The starting design is an antibody Fv modelled against a HicA family toxin from a type II toxin-antitoxin system of an unclassified Mesorhizobium. All structures and binding outcomes here are computed predictions, and none is an experimental measurement.

Target sequence: MKAAHRQTLDKIFANPVSASIKWRDVETLLVALGARVSEGRGSRVRFTLNGITLRVHRPHPSPDTKAYVVREIRTFLIDSGVEL

Starting design: VH: EVQLVESGGGLVQPGGSLRLSCAASGFTLDSIFMHWVRQAPGKGLEWVASILAKYSFASYADSVKGRFTISADTSKNTAYLQMNSLRAEDTAVYYCARIGRRRGGRRRGNKGLDYWGQGTLVTVSS VL: DIQMTQSPSSLSASVGDRVTITCRASQSIGNSLAWYQQKPGKAPKLLIYSASSLQSGVPSRFSGSRSGTDFTLTISSLQPEDFATYYCQQTKRRTPMTFGQGTKVEIK

The two are predicted to dock like this:
């Protein structure tokens, strides 16, 4: 795993929830882990990995990932069964 | 080769406490989930608790919340189940288990529990 | 929570018989289903994952299939070592993990 992806994973699981996680880094990480990306209406995006689906909105105008989205990403990663 | 060895089972009175250990070998207990699954005599399998040691991320079955604590010591490559306020219905063989993953692949999903320990018996009786 | 309903609870069969065990999920889980074999005094052994993928070292007489939320474990020709209890488990949600109640396959 690339060091940048490891740093993003560590931020996702940090307590308290980090406010500074760039969405681009999250999206790059999920794709690197093998998630399939599907575009929805507007800012909606769907990730599918090992039969598990994450549906979120890309942040706008801020590049930062909101805390509740970080928690959803945690659940997605956990349920997908990928190595963390 | 992957191995999981449970220990710490025994006979205890209701209201008592026990601490179970799950010593892991053949892999590093840090970046994967470890699970406790129990089986009462003559009954089916019941999930108890899980932990991701790297981030101390733990979850529990409703039947044990507030009484059991799962933990891990990565320096000893060992997971633990601290069981307090034990009841007769906690009598079971306790297994530790982990989900297998494909060699070299991070993208393989939840394959099911392909590594189990031998189990340790906990008997809660007067 | 995803509940797994397994049937039958027990069955009697002879060596050479075709055996079928069914597991139904309370909601859609796609192919996220595992089957286990357990012999007395032993830990469960993974047989099938992802509904139909055979675990390494498991004989080809074991197979799994899905139709919607119904899942089937089939043993094409029962062998003496196959008398055991079989469990299904949904693998869509890690927490809670949920298992079927088990099916005991006994000698007739």
């Amino acid at each position: 795993m690339k060091a940048a992806h490891r740093q993003t994973l560590d931020k996702i699981f940090a307590n308290p929830v980090s406010a500074s996680i760039k969405w681009r880094d999250v999206e790059t990480l999920l794709v690197a882990l093998g998630a399939r990306v599907s575009e929805g209406r507007g800012s909606r995006v769907r990730f599918t990995l090992n039969g598990i689906t994450l549906r979120v909105h890309r942040p706008h105008p801020s590049p930062d990932t909101k805390a509740y989205v970080v928690r959803e990403i945690r659940t997605f990663l956990i349920d997908s069964g990928v190595e963390l | 080769e992957v191995q999981l060895v449970e220990s710490g089972g025994g006979l205890v009175q209701p209201g008592g406490s026990l601490r179970l250990s799950c010593a892991a070998s053949g892999f590093t207990l840090d970046s994967i989930f470890m699970h406790w699954v129990r089986q009462a005599p003559g009954k089916g399998l019941e999930w108890v608790a899980s932990i991701l040691a790297k981030y101390s991320f733990a979850s529990y079955a409703d039947s044990v919340k507030g009484r059991f604590t799962i933990s891990a010591d990565t320096s000893k490559n060992t997971a633990y189940l601290q069981m307090n306020s034990l009841r007769a219905e906690d009598t079971a063989v306790y297994y530790c288990a982990r989900i297998g993953r494909r060699r070299g692949g991070r993208r393989r999903g939840n394959k099911g529990l392909d590594y189990w320990g031998q189990g340790t018996l906990v008997t809660v009786s007067s | 929570d995803i509940q797994m309903t397994q049937s039958p609870s027990s069955l009697s069969a002879s060596v050479g018989d075709r055996v079928t065990i069914t597991c139904r999920a309370s909601q859609s889980i796609g192919n996220s289903l595992a089957w286990y074999q357990q012999k007395p005094g032993k830990a469960p052994k993974l047989l099938i994952y992802s509904a139909s993928s055979l675990q390494s070292g498991v004989p080809s007489r074991f197979s799994g299939s899905r139709s919607g939320t119904d899942f089937t474990l089939t043993i094409s020709s029962l062998q003496p070592e196959d008398f055991a209890t079989y469990y299904c488990q949904q693998t869509k949600r890690r927490t809670p993990m949920t298992f079927g109640q088990g099916t005991k396959v006994e000698i007739k």

Binder residues are marked HC (heavy chain) or LC (light chain), and all others belong to the target. Numbering is sequential along each chain.

The Fv sits against helical residues around Phe13 and Ile78 and the neighbouring loops. HC Phe33, HC Phe57 and LC Arg94 pack on Ile78, HC Tyr55 on Asp10 and Phe13, and HC Leu52 on Leu84. LC Arg93 forms a salt bridge with Asp79, and HC Arg101 with Glu83. Each step is compared with the reference, the best design so far, beginning with this one.

Problem. LC Thr95, in CDR-L3, has no steady target contact. Does T95H favour or disfavour binding?

Solution. It is predicted to do neither. Histidine also makes no lasting contact, which probably explains the result. Thr95 stays.

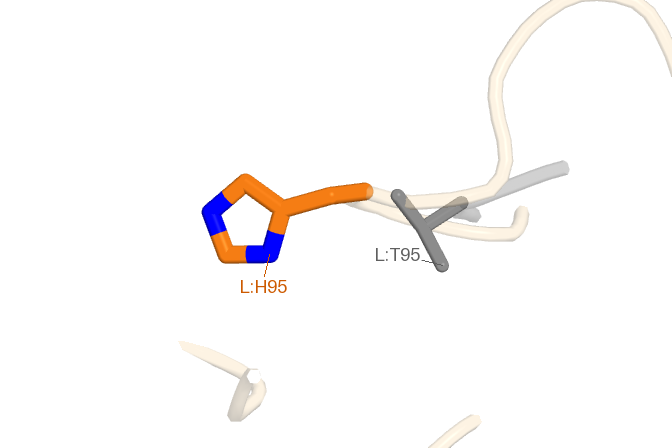
LC T95H, with no target residue near enough to draw; close-ups show the old side chain in gray, the new in orange and target residues in blue. The close-ups each come from a single predicted structure, whose polar contacts are dashed; the text follows the consensus of the predictions, so the two can differ.

Problem. HC Arg107, in CDR-H3, hydrogen-bonds through its backbone to Asn50. If you tried R107K, what would you anticipate?

Solution. Essentially no change in predicted binding. Lysine keeps the charge but only grazes Asn50, suggesting that the hydrogen bond contributes little. Arg107 stays.

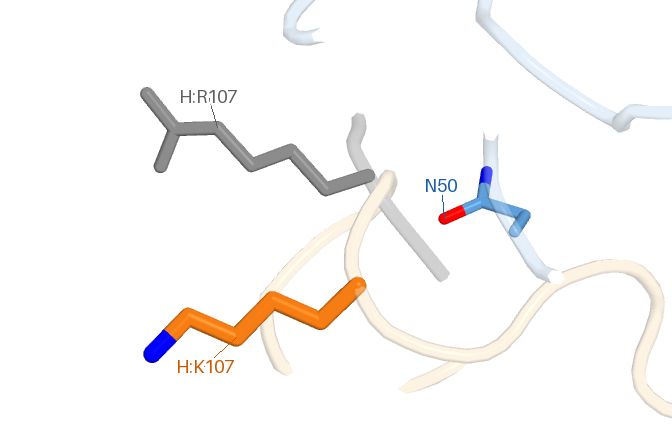
HC R107K beside Asn50, with the old binder laid onto the new pose.

Problem. HC Arg101, in CDR-H3, forms a salt bridge with Glu83. Is R101Q likely to hurt the interaction?

Solution. No, the modelled interaction stays about the same. Neutral glutamine hardly reaches Glu83, so the bridge appears dispensable, as charge pairs competing with water often are. The reference is unchanged.

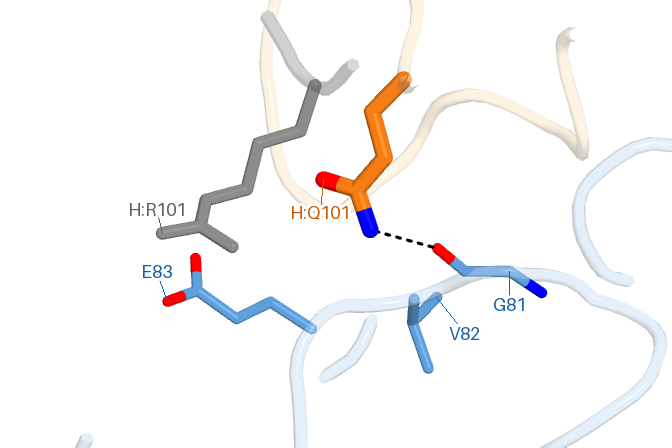
HC R101Q near Gly81, Val82 and Glu83.

Problem. HC Phe57, in CDR-H2, packs on Ile78. Would the F57Y variant be preferred over the reference?

Solution. Yes, it is predicted to bind better. Tyrosine keeps the contact with Ile78 and adds Phe13. The hydroxyl-bearing ring plausibly spans these hydrophobic residues more fully. This variant becomes the reference.

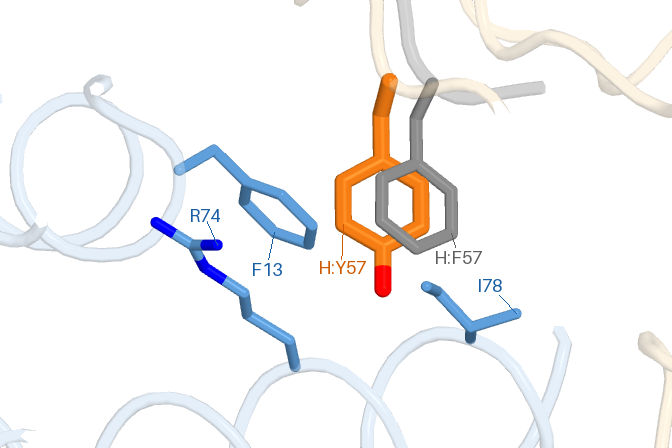
HC F57Y with Phe13, Arg74 and Ile78.

Problem. LC Arg93, in CDR-L3, forms a salt bridge with Asp79. What is the net effect of R93L?

Solution. A net loss in predicted binding. Leucine packs on Ile78 and makes a backbone hydrogen bond to Asp79, but cannot pair with its charge. Elsewhere, LC Arg94 trades its Ile78 contacts for Thr75, HC Arg101 loses its salt bridge, and HC Asn110 gains a hydrogen bond to the Ile78 backbone. The bridge to Asp79 may therefore help position the wider interface. Arg93 stays.

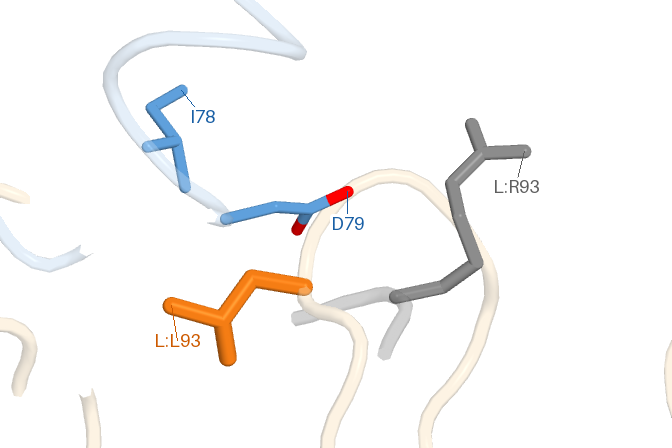
LC R93L with Ile78 and Asp79, with the old binder laid onto the new pose.

Problem. HC Arg108, in CDR-H3, only brushes Asn50. Does R108V favour or disfavour binding?

Solution. Neither, by prediction. Valine forms a backbone-to-backbone hydrogen bond with Val82, yet the new contact brings no evident advantage. The substitution is not kept.

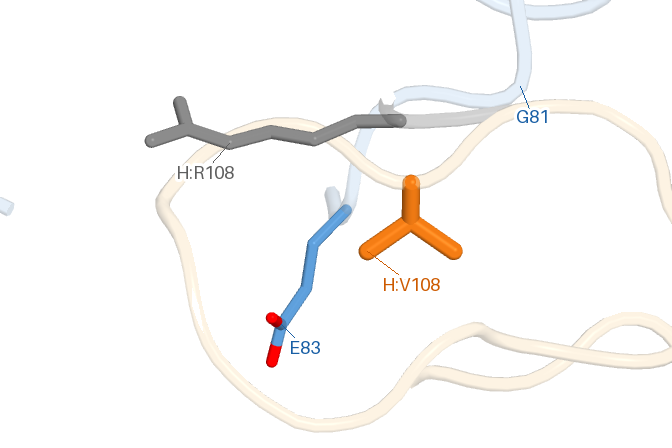
HC R108V near Gly81 and Glu83, with the old binder laid onto the new pose.

Problem. HC Tyr57 lies against Phe13 and Ile78. What would you anticipate from Y57M?

Solution. A decline in predicted binding. Methionine touches the same residues, so contacts alone do not explain it. A rigid ring may fit better than a flexible chain, with tyrosine suiting the site better than phenylalanine does. Tyr57 stays.

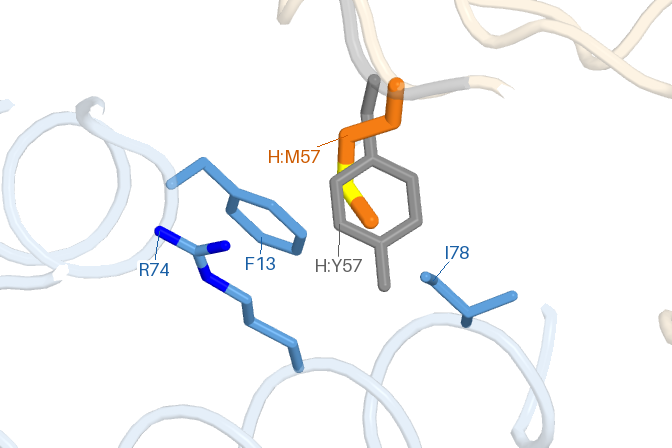
HC Y57M with Phe13, Arg74 and Ile78.

Problem. HC Ser31, in CDR-H1, grazes Glu83 and Leu84. Is S31T likely to hurt the interaction?

Solution. No, binding is expected to stay much the same. Threonine makes no steady contact, and there was probably little to lose. Ser31 stays.

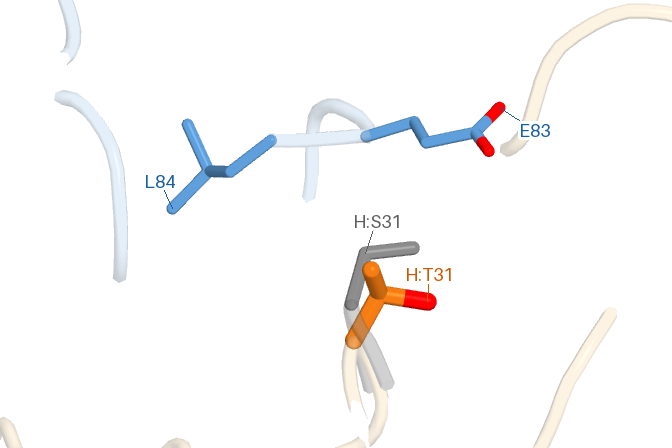
HC S31T near Glu83 and Leu84.

Problem. LC Ser32, in CDR-L1, makes no lasting target contact. Would the S32F variant be preferred over the reference?

Solution. Yes, its predicted binding is better. Phenylalanine packs on Gly51 and the strand residue Ile52. Glycine leaves room for a ring to approach the backbone and isoleucine offers a nonpolar partner, so the gain likely comes from covering surface that serine cannot reach. The reference now carries HC F57Y/LC S32F.

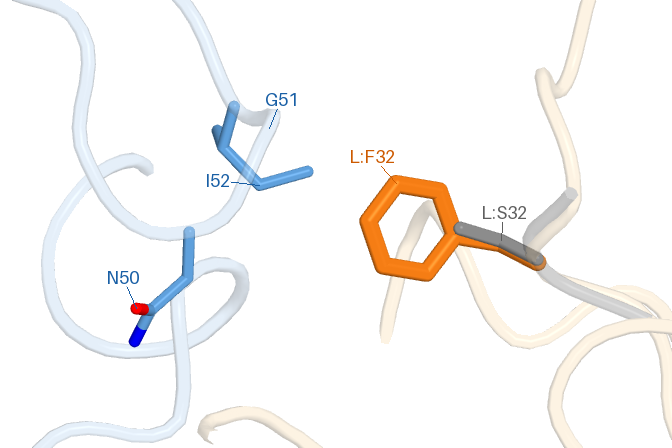
LC S32F with Asn50, Gly51 and Ile52.

Problem. LC Arg93 still pairs with Asp79. What is the net effect of R93G?

Solution. A large loss in predicted binding. Glycine offers Asp79 only a backbone hydrogen bond. HC Asn110 and LC Arg94 lose hydrogen bonds to the backbones of Asp79 and Ile78 respectively, and LC Phe32 leaves Gly51. Both replacements tried here remove the charge, which points to the salt bridge, and glycine may also loosen the loop. Arg93 stays.

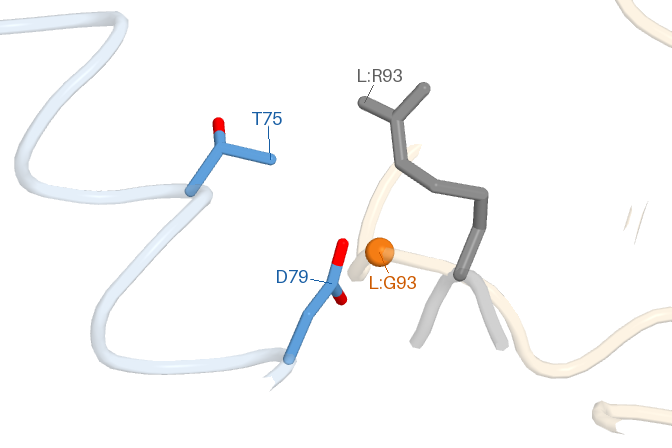
LC R93G with Thr75 and Asp79.

Problem. LC Arg94, in CDR-L3, packs on Ile78, hydrogen-bonds to that residue's backbone, and uses its own backbone to bond to Asp79. Does R94L favour or disfavour binding?

Solution. It is predicted to favour binding. Leucine gives up the hydrogen bond to Ile78 but keeps the packing and the bond to Asp79, while HC Leu52 shifts from Leu84 to Phe13. A nonpolar side chain probably suits Ile78 because it covers the surface without drawing a charge out of water. R94L joins the reference.

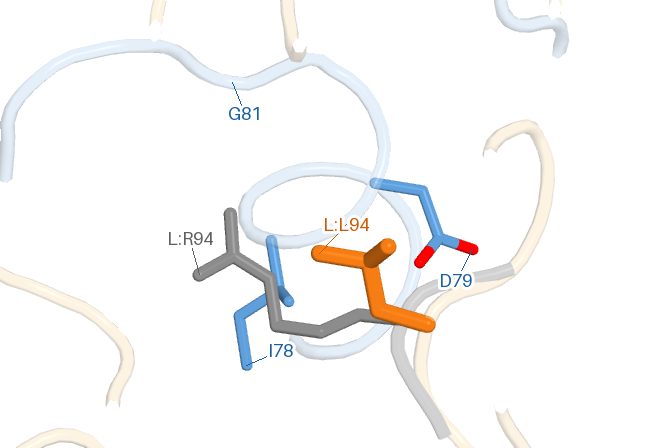
LC R94L with Ile78, Asp79 and Gly81.

Problem. HC Ser31 now brushes only Glu83. If you tried S31G, what would you anticipate?

Solution. Essentially no predicted change. Glycine has no steady contact. HC Lys54 swaps packing on Leu84 for a hydrogen bond to its backbone, and HC Arg101 packs on Gly81. The serine side chain seems to add little, and the reference stands.

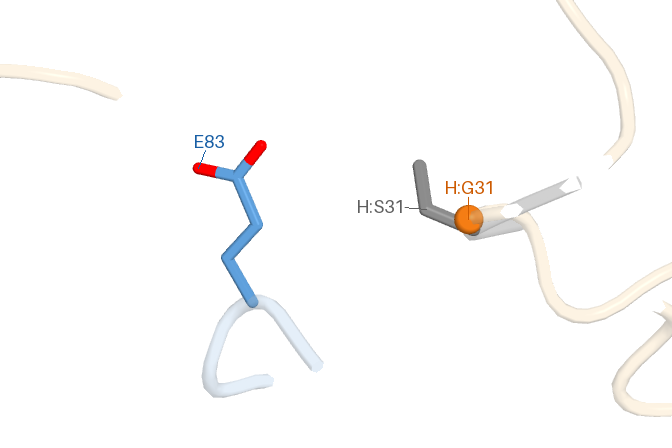
HC S31G near Glu83.

Problem. With HC Ser31 just grazing Glu83, is S31L likely to hurt the interaction?

Solution. No, predicted binding is about level. Leucine packs on Leu84, but HC Lys54 stops doing so and HC Tyr55 loses a hydrogen bond to Arg6. These changes may cancel, or this edge may simply matter little. Ser31 stays.

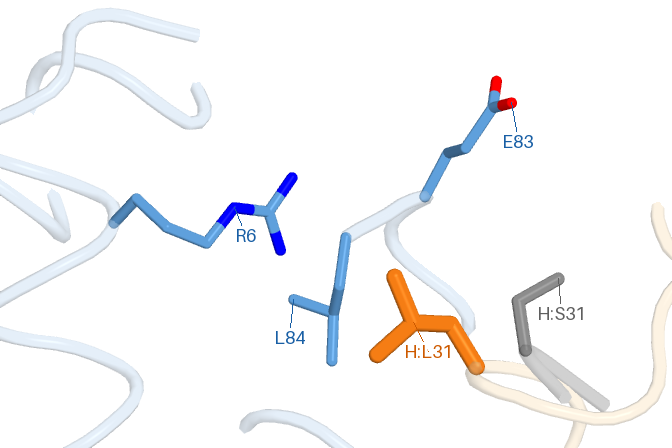
HC S31L with Arg6, Glu83 and Leu84.

Problem. HC Tyr55, in CDR-H2, hydrogen-bonds to Arg6 and Asp10 and packs on Asp10 and Phe13. Would the Y55M variant be preferred over the reference?

Solution. No, neither is predicted to bind better. Methionine drops those hydrogen bonds and packs on Leu9, Phe13 and Leu84. HC Leu52 leaves Phe13, and HC Lys54 bonds to the Leu84 backbone. Nonpolar packing apparently makes up for the polar contacts. Tyr55 stays.

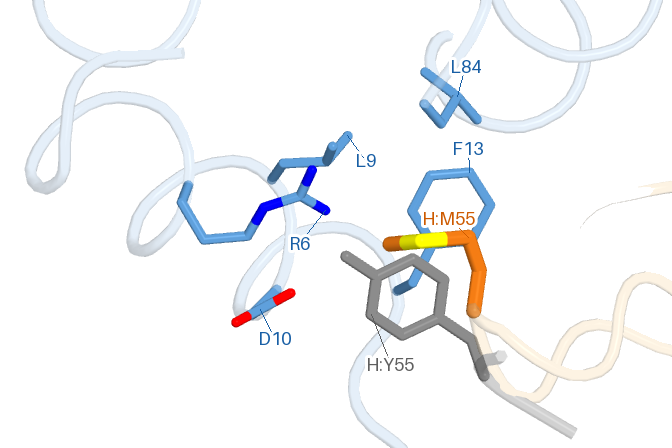
HC Y55M with Arg6, Leu9, Asp10, Phe13 and Leu84.

Problem. HC Leu52, in CDR-H2, packs on Phe13. What is the net effect of L52S?

Solution. A net loss in predicted binding. Serine makes no steady contact, and HC Lys54 no longer packs on Leu84. The small polar side chain likely leaves a gap beside a hydrophobic patch. Leu52 stays.

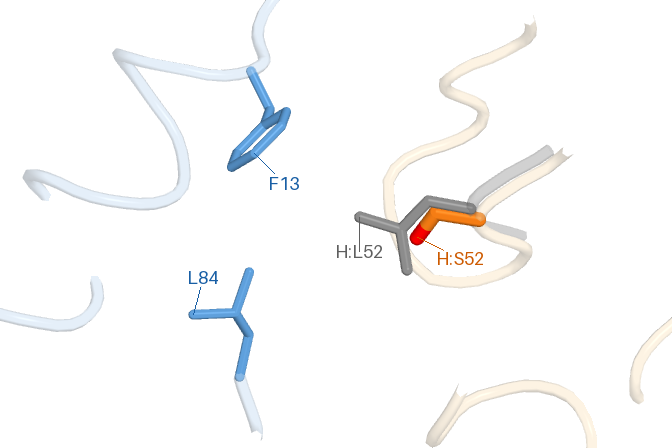
HC L52S with Phe13 and Leu84.

Problem. LC Lys92, in CDR-L3, lightly touches Ile52 and Asp79. Does K92V favour or disfavour binding?

Solution. It is predicted to do neither. Valine packs on Ile52, while HC Lys54 trades packing on Leu84 for a hydrogen bond to its backbone. With LC Phe32 already against Ile52, more cover may add little. Lys92 stays.

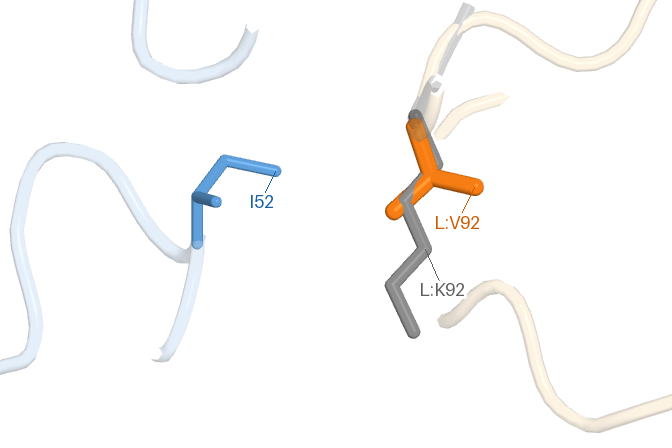
LC K92V beside Ile52.

The best design overall is HC F57Y/LC S32F/LC R94L. It is predicted to bind far better than the start, and its interface is modelled with confidence.

Final design: VH: EVQLVESGGGLVQPGGSLRLSCAASGFTLDSIFMHWVRQAPGKGLEWVASILAKYSYASYADSVKGRFTISADTSKNTAYLQMNSLRAEDTAVYYCARIGRRRGGRRRGNKGLDYWGQGTLVTVSS VL: DIQMTQSPSSLSASVGDRVTITCRASQSIGNFLAWYQQKPGKAPKLLIYSASSLQSGVPSRFSGSRSGTDFTLTISSLQPEDFATYYCQQTKRLTPMTFGQGTKVEIK

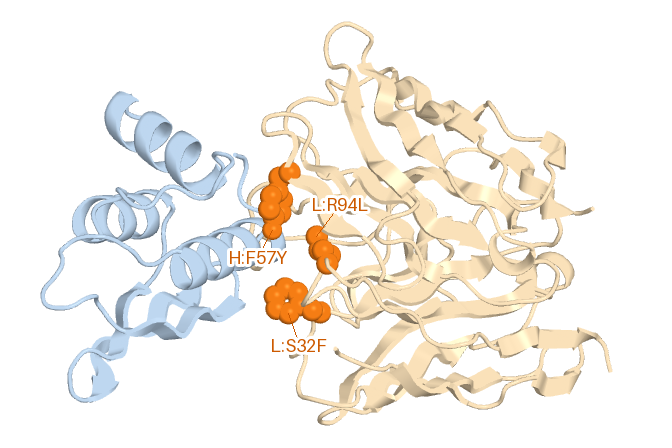
The final complex, with the target in pale blue, the binder in pale orange and side chains that differ from the start as orange spheres.

The predictions favour a binder that covers Phe13 and Ile78 while pairing a positive charge with Asp79. That means tyrosine at HC 57, a sizeable nonpolar side chain such as leucine at HC 52 and LC 94, and arginine at LC 93. They also favour phenylalanine at LC 32 to reach Gly51 and Ile52. HC Phe33 and HC Asn110 contact the Ile78 region too, but are untested.

HC 55 accepts tyrosine or methionine, and the substitutions tried at HC 31, 101, 107 and 108 and LC 92 and 95 make little predicted difference. The changes to avoid are methionine at HC 57, a small polar residue at HC 52 and, above all, removing the arginine that faces Asp79.